Researcher: The starting design is a nanobody against the ICEBs1 excisionase from Bacillota.

Target sequence: MSRDRKIVNIDRKEDELSQITMLNAKDVQKILQVSQAKAYEIIRSLNMELKEKGFYVLQGKINKDYFEERFYGKG

Starting nanobody: QVQLQESGGGLVQAGGSLRLSCAASERISSFKTMGWFRQGPGKEREFAAAIIIDFGVPYYADSVKGRFTISRDNDKNTVYLQMNSLKPDDTAVYYCAAARRTIPGGNQTVSDFDYWGQGTQVTVSS

In silico complex, binder last:
Amino acid sequence: MSRDRKIVNIDRKEDELSQITMLNAKDVQKILQVSQAKAYEIIRSLNMELKEKGFYVLQGKINKDYFEERFYGKG
Amino acid sequence: QVQLQESGGGLVQAGGSLRLSCAASERISSFKTMGWFRQGPGKEREFAAAIIIDFGVPYYADSVKGRFTISRDNDKNTVYLQMNSLKPDDTAVYYCAAARRTIPGGNQTVSDFDYWGQGTQVTVSS
């Protein structure tokens, strides 16, 4: 998968004032205490869910807010 | 009221296998983490295995890695513990546990979990 797709903010507030934080596989490994292979699997699964909702995704990275929602619920 | 019911315990010879089941009174997807603890004779309840329900991410205590496999079936509302290559030291009451938060790592503790089953006895004879 190419990384040429543009990241979009999944929050529909004003985008020019929004900050987008992405987690990479190393971040997911640390947070969930999993192998690198499992971290990429989780990122791929989460990105598949975002693509089904109509968002663009970056290969190998996951929107931090979405990750937290799926694993911890919104805070 | 959340209820967790274990089944599948029993007597087995060393080297044998058993599969424990934990049925929940509500959808297991309402929990973030489910797992198994065990309490041997005269010992404290200790962590054996846990799974993050949404993605099936498993964690194991060092003492059971490679021999035990935790899994879940959302359709049957059940978490399983497949126990292979059983040893006498695996003799314990096995408790199912659940929490509504994600608990990663292989060193989980009793205080991390809010809901508990009543336990099922596993006895491994030599």

How does it sit on the target?

Modeller: Every structure and outcome here is a computational prediction, and none comes from an assay. Numbering runs sequentially along each chain, without an antibody scheme.

The site is mostly helical. In the binder's CDR2, Ile52 rests on target Phe71, Asp54 forms a salt bridge with target Arg70, and Phe55 lies against target Ser45, Leu46, Arg70 and Phe71. Binder Val57 meets target Ile42, while binder Tyr59 covers target Leu32, Gln33 and Val34 and hydrogen-bonds to the Leu32 backbone. Lys32 in CDR1 and Thr102 in CDR3 bond to the backbone of target Arg70 and Phe71, respectively, and binder Pro104 touches target Leu32.

Researcher: The first round is p.Lys32Arg/p.Gly106Thr. Binder Lys32 has that backbone bond, and Gly106 in CDR3 has no lasting contact. Does this damage the interface?

Modeller: No, it likely benefits binding, and both edits enter the current lead. Arg32 bonds to the backbone of target Gly73 as well as Arg70, while Thr106 only grazes target Gln33. Arginine's extra hydrogen-bond donors may help, though the two edits' contributions cannot be separated.

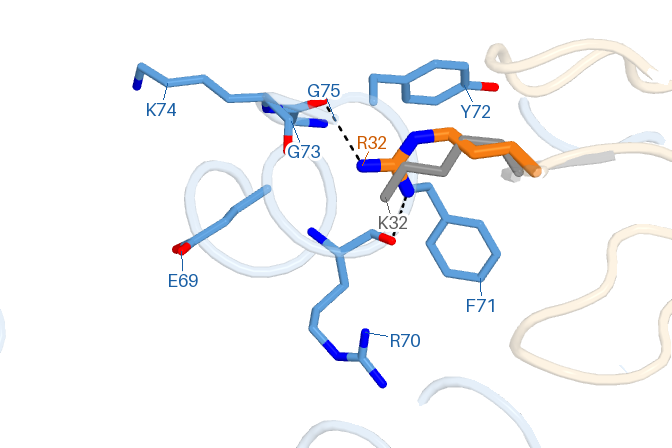
Binder edit p.Lys32Arg beside target Arg70, Phe71 and Gly73, with the old side chain gray, the new one orange and target residues blue. Each close-up shows one of several predicted models, with close polar atoms joined by dashes; the description keeps to bonds found in a majority of the models.

Researcher: Is p.Asp54Trp, which replaces the salt-bridge partner of target Arg70, predicted to improve on the current lead?

Modeller: No, it is a predicted step backward, and the variant cannot be placed reliably on the target. Tryptophan gives up the charge pairing and may be too bulky for this spot.

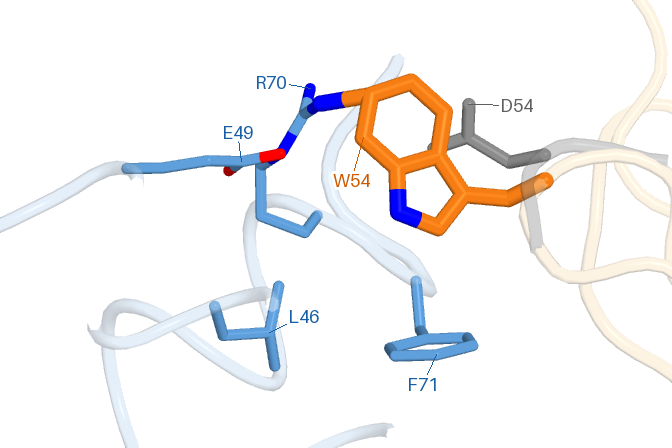
Binder edit p.Asp54Trp near target Leu46, Glu49, Arg70 and Phe71.

Researcher: Binder Tyr59 bonds to the backbone of target Leu32. Binder Thr102 bonds to that of target Phe71 and leans on neighbouring Tyr72. Is binding enhanced by p.Tyr59Lys/p.Thr102Tyr?

Modeller: No, predicted binding is greatly diminished, with no dependable arrangement of the complex. Losing the aromatic ring at 59 or crowding one in at 102 could each be responsible.

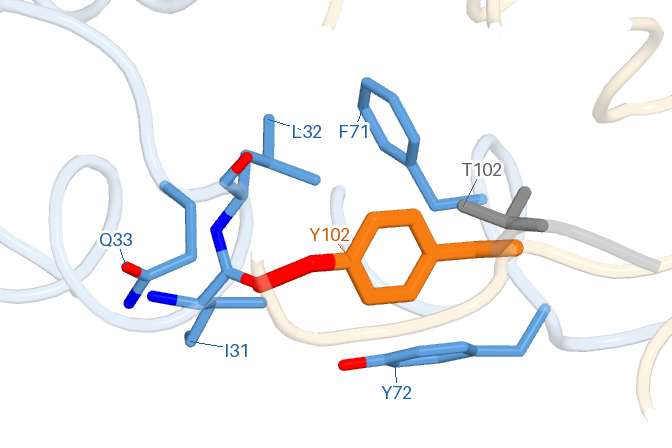
Binder edit p.Thr102Tyr with target Leu32, Phe71 and Tyr72.

Researcher: Binder Arg32 bonds to the target backbone at Arg70 and Gly73, and binder Ile52 rests on target Phe71. What's the effect of p.Arg32Trp/p.Ile52Val?

Modeller: Strongly negative in the prediction, and the new contacts are uncertain. Tryptophan probably cannot reproduce arginine's hydrogen bonds, and valine has less reach than isoleucine, but neither can be singled out.

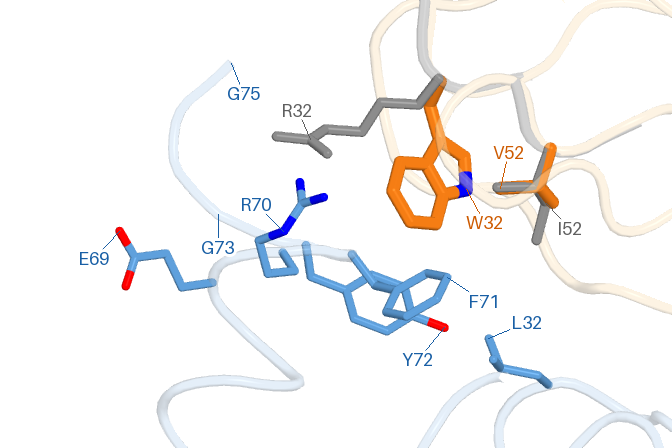
Binder edits p.Arg32Trp/p.Ile52Val, laid onto the earlier design's pose, near target Arg70, Phe71 and Gly73.

Researcher: Gly105 in CDR3 just brushes target Leu32 and Gln33. Identify the impact of p.Gly105Thr on binding strength.

Modeller: Computed binding strength falls sharply, and no clear placement emerges. Such faint contacts don't explain the loss. The loop may need a backbone shape or a tight clearance that glycine allows and branched threonine does not.

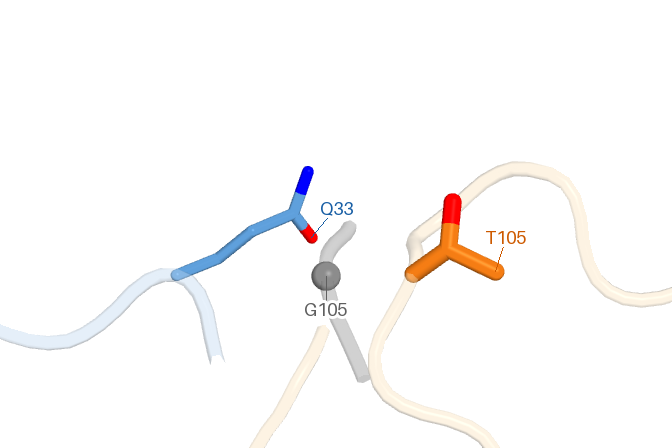
Binder edit p.Gly105Thr beside target Gln33.

Researcher: Binder Phe55 lies against target Leu46, Arg70 and Phe71, and binder Tyr59 spans target Leu32 to Val34. Would p.Phe55Leu/p.Tyr59Thr strengthen the grip?

Modeller: No, the modelled grip is far weaker, and the binder's position becomes uncertain. Two aromatic rings give way to smaller side chains, which plausibly leaves much of the target's hydrophobic surface uncovered. The share due to each edit is unknown.

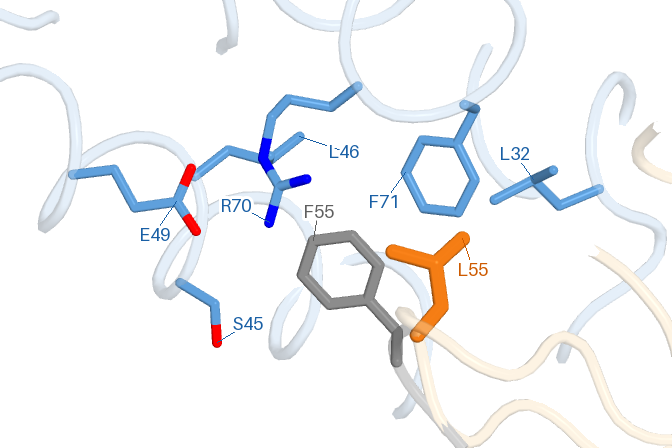
Binder edit p.Phe55Leu, laid onto the earlier design's pose, with target Ser45, Leu46, Arg70 and Phe71.

Researcher: The next round is p.Asp54Pro/p.Thr102Val, replacing the residues that pair with target Arg70 and bond to the target Phe71 backbone. Does it damage the interface?

Modeller: No, binding likely holds about level, so the current lead stays. Pro54 sits against target Arg70 and Phe71, and Val102 against target Phe71 and Tyr72. Binder Phe55 gains target Glu49, but binder Arg32 loses its bond to target Arg70, and binder Tyr59 loses target Gln33. New nonpolar contact may offset the lost polar interactions, which suggests the salt bridge is replaceable.

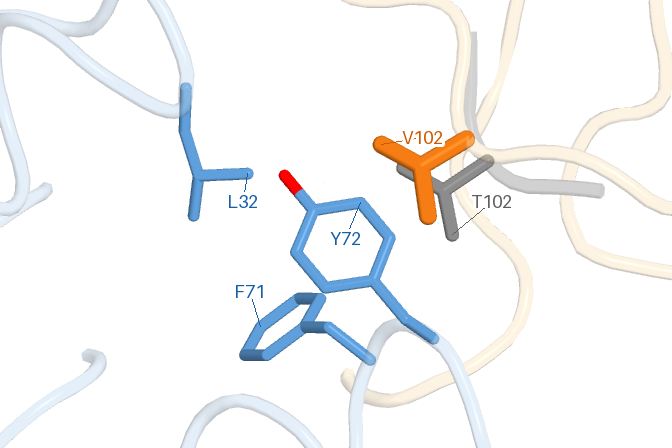
Binder edit p.Thr102Val with target Leu32, Phe71 and Tyr72.

Researcher: Is p.Arg32Leu, at the residue that bonds to target Arg70 and Gly73, predicted to be an improvement?

Modeller: No, the prediction is a step backward, without a trustworthy bound structure. Leucine's side chain cannot donate hydrogen bonds, so this stretch of target backbone probably prefers a polar partner.

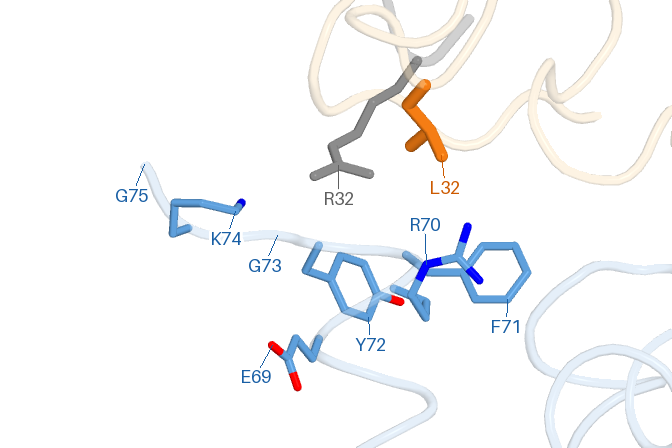
Binder edit p.Arg32Leu beside the target stretch from Glu69 to Gly75.

Researcher: Binder Ile52 touches target Phe71, and binder Thr102 bonds to that residue's backbone. Is binding enhanced by p.Ile52Val/p.Thr102Met?

Modeller: No, it is expected to be much diminished, and the new contacts cannot be read with confidence. Valine may cover target Phe71 less well, or methionine may be too long for threonine's place. This round does not distinguish the two.

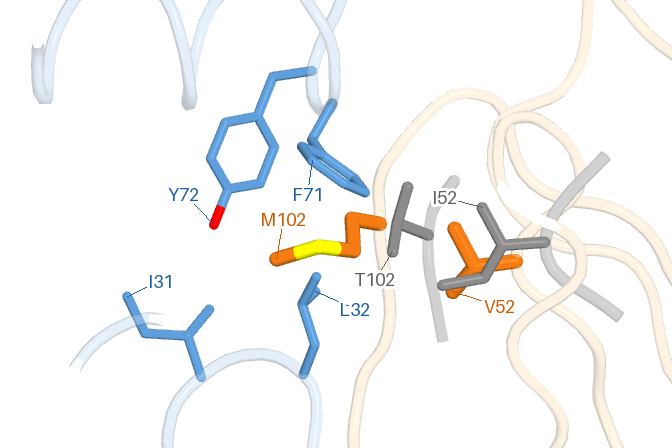
Binder edits p.Ile52Val/p.Thr102Met with target Ile31, Leu32, Phe71 and Tyr72.

Researcher: In the current lead, binder Val57 only skims target Val34 and Ile42. What's the effect of p.Val57Ile?

Modeller: Strongly positive for predicted binding, and the edit joins the current lead. Ile57 settles against target Ile42 and Phe71. One extra carbon probably fills a gap between these hydrophobic side chains while keeping valine's branching next to the backbone.

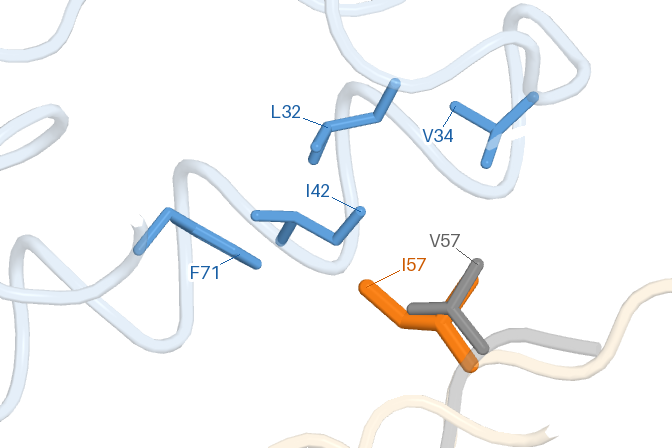
Binder edit p.Val57Ile with target Leu32, Val34, Ile42 and Phe71.

Researcher: Binder Asp54 still has its salt bridge to target Arg70. What impact does p.Asp54Leu have on binding strength?

Modeller: Computed binding strength increases, and this edit is carried forward too. Leu54 lies against target Arg70 and Phe71, while binder Phe55 trades target Arg70 for Ser45. A salt bridge near solvent often contributes little, so covering arginine's carbon chain and the adjacent ring may be worth more.

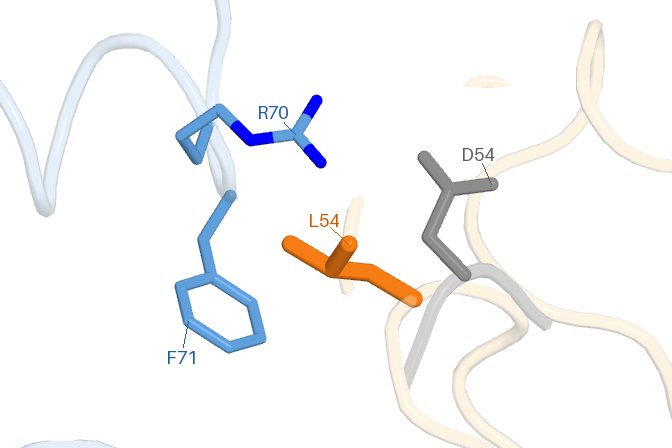
Binder edit p.Asp54Leu beside target Arg70 and Phe71.

Researcher: Binder Pro104 rests on target Leu32. Would p.Pro104Ile strengthen the grip?

Modeller: No, it weakens the predicted grip. Ile104 keeps target Leu32 and adds Gln33 and Tyr72, but binder Tyr59 loses target Val34. Proline's rigidity may hold CDR3 in a useful shape, and the added contacts seem not to repay disturbing a neighbour.

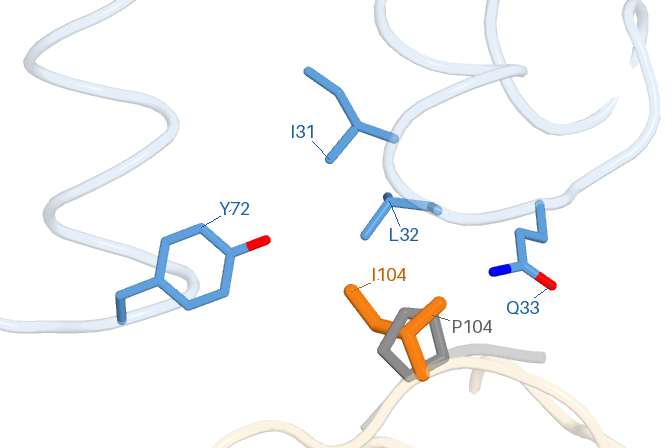
Binder edit p.Pro104Ile with target Ile31, Leu32, Gln33 and Tyr72.

Researcher: Binder Leu54 touches target Arg70 and Phe71. Can you tell me whether p.Leu54Phe damages the interface?

Modeller: Yes, binding likely suffers badly. Phe54 keeps only target Arg70, and binder Phe55 loses target Ser45. As with tryptophan earlier, a large, flat ring seems to fit poorly here, however hydrophobic it is.

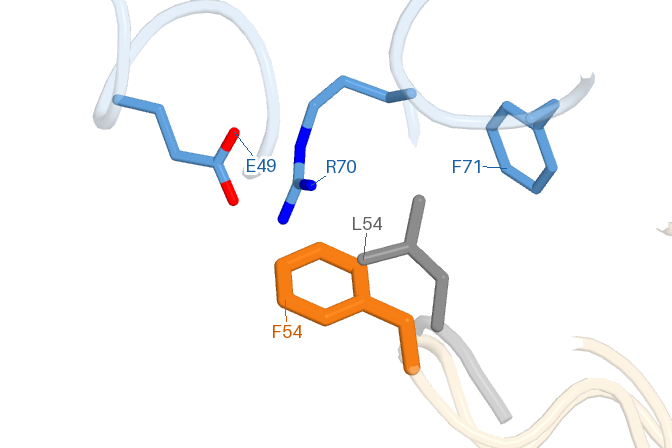
Binder edit p.Leu54Phe near target Glu49, Arg70 and Phe71.

Researcher: At that same position against target Arg70 and Phe71, is p.Leu54Ile predicted to improve on the current lead?

Modeller: No, it is computed to be a step backward. Ile54 touches the same two target residues, so the contacts don't explain it. Branching closer to the backbone may suit this loop less well.

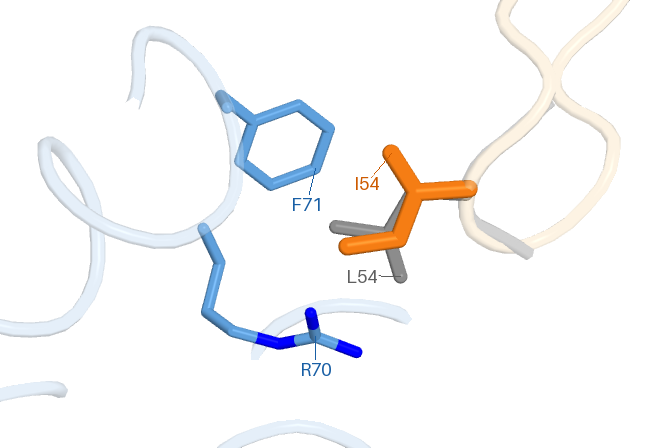
Binder edit p.Leu54Ile beside target Arg70 and Phe71.

Researcher: Binder Thr102 bonds to the target Phe71 backbone and leans on target Tyr72. Is binding enhanced by p.Thr102Tyr alone?

Modeller: No, modelled binding is greatly diminished, with no reliable placement. Valine is tolerated here in a paired edit, whereas every variant with tyrosine or methionine fares badly. Size may therefore matter more than the hydrogen bond.

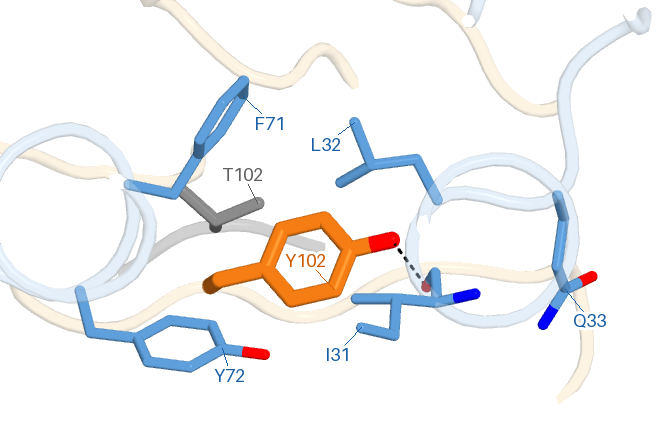
Binder edit p.Thr102Tyr with target Ile31, Leu32, Gln33, Phe71 and Tyr72.

Researcher: Binder Leu54 lies on target Arg70 and Phe71, and binder Gly105 grazes target Leu32 and Gln33. What's the effect of p.Leu54Ile/p.Gly105Thr?

Modeller: Strongly negative, by prediction, and the bound arrangement is unresolved. Each edit is unfavorable alone, the glycine replacement more so, and nothing suggests that either compensates for the other.

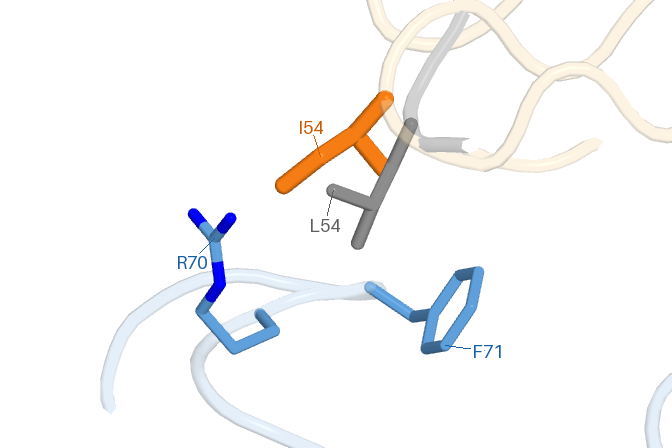
Binder edit p.Leu54Ile, laid onto the earlier design's pose, beside target Arg70 and Phe71.

Researcher: Binder Tyr59 covers target Leu32, Gln33 and Val34 and bonds to the backbone there. Identify the impact of p.Tyr59Leu.

Modeller: Expected binding strength drops steeply, and no convincing complex emerges. This isolates position 59. Tyrosine probably suits it by offering both a broad ring and a hydroxyl that reaches the target backbone, a combination that leucine, lysine and threonine all lack.

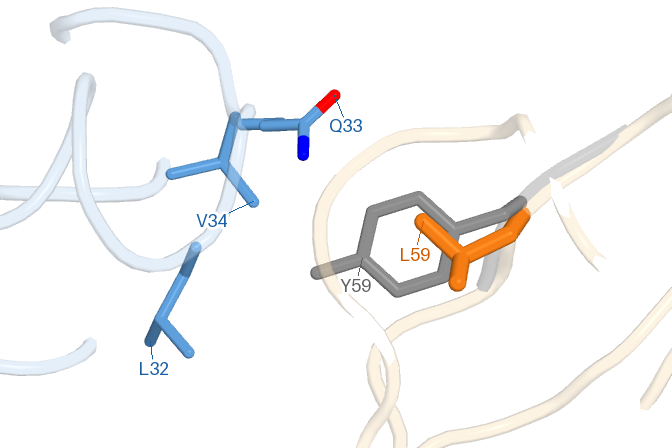
Binder edit p.Tyr59Leu with target Leu32, Gln33 and Val34.

Researcher: Binder Leu54 meets target Arg70 and Phe71, and binder Pro104 meets target Leu32. Would p.Leu54Pro/p.Pro104Ile strengthen the grip?

Modeller: No, the predicted grip is much weaker. Pro54 hardly reaches target Arg70, while Ile104 touches target Leu32, Gln33 and Tyr72. Binder Phe55 regains target Arg70, but binder Tyr59 loses target Val34, and binder Arg32 loses a bond it makes to the target Phe71 backbone in the current lead. The loss exceeds that of p.Pro104Ile alone, suggesting that removing leucine's packing adds to the cost.

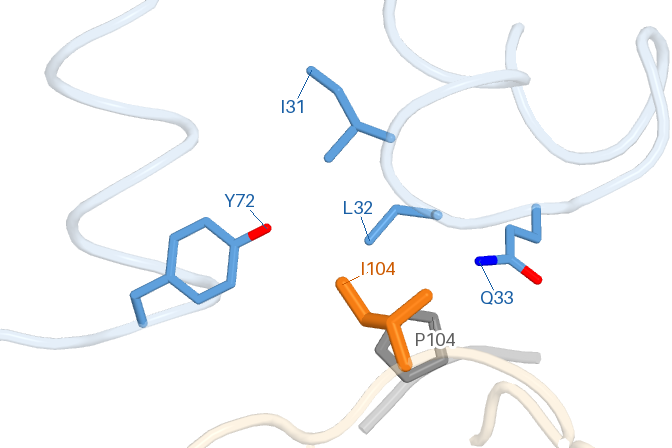
Binder edit p.Pro104Ile near target Leu32, Gln33 and Tyr72.

Researcher: Which design is best overall?

Modeller: The one carrying p.Lys32Arg/p.Asp54Leu/p.Val57Ile/p.Gly106Thr. It is predicted to bind far better than the start, and its interface is modelled with confidence.

Final sequence: QVQLQESGGGLVQAGGSLRLSCAASERISSFRTMGWFRQGPGKEREFAAAIIILFGIPYYADSVKGRFTISRDNDKNTVYLQMNSLKPDDTAVYYCAAARRTIPGTNQTVSDFDYWGQGTQVTVSS

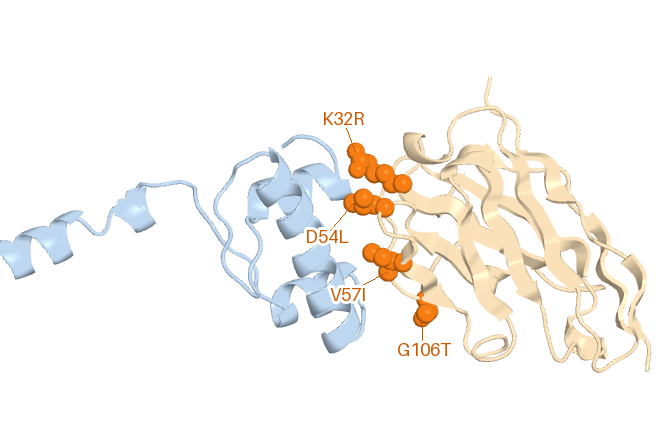
The whole final complex, with the target pale blue, the binder pale orange and the side chains that differ from the start as orange spheres.

Researcher: What does this target want from a binder?

Modeller: The predictions favor closely fitted hydrophobic side chains around target Phe71, supplied by binder Ile52, Leu54, Phe55 and Ile57. Isoleucine at 57, which also reaches target Ile42, gives the largest gain, and leucine at 54 does better than a salt bridge to target Arg70. The case for binder Ile52 and Phe55 is less direct, since they change only in paired edits.

Around that core, they favor hydrogen bonds to the target backbone from binder Arg32 and Tyr59. In CDR3 they favor a small residue such as threonine at 102, proline at 104 and glycine at 105. The binder changes they argue against are aromatic rings at 54, bulky side chains at 102, hydrophobic replacements at 32, and giving up Tyr59 or Gly105.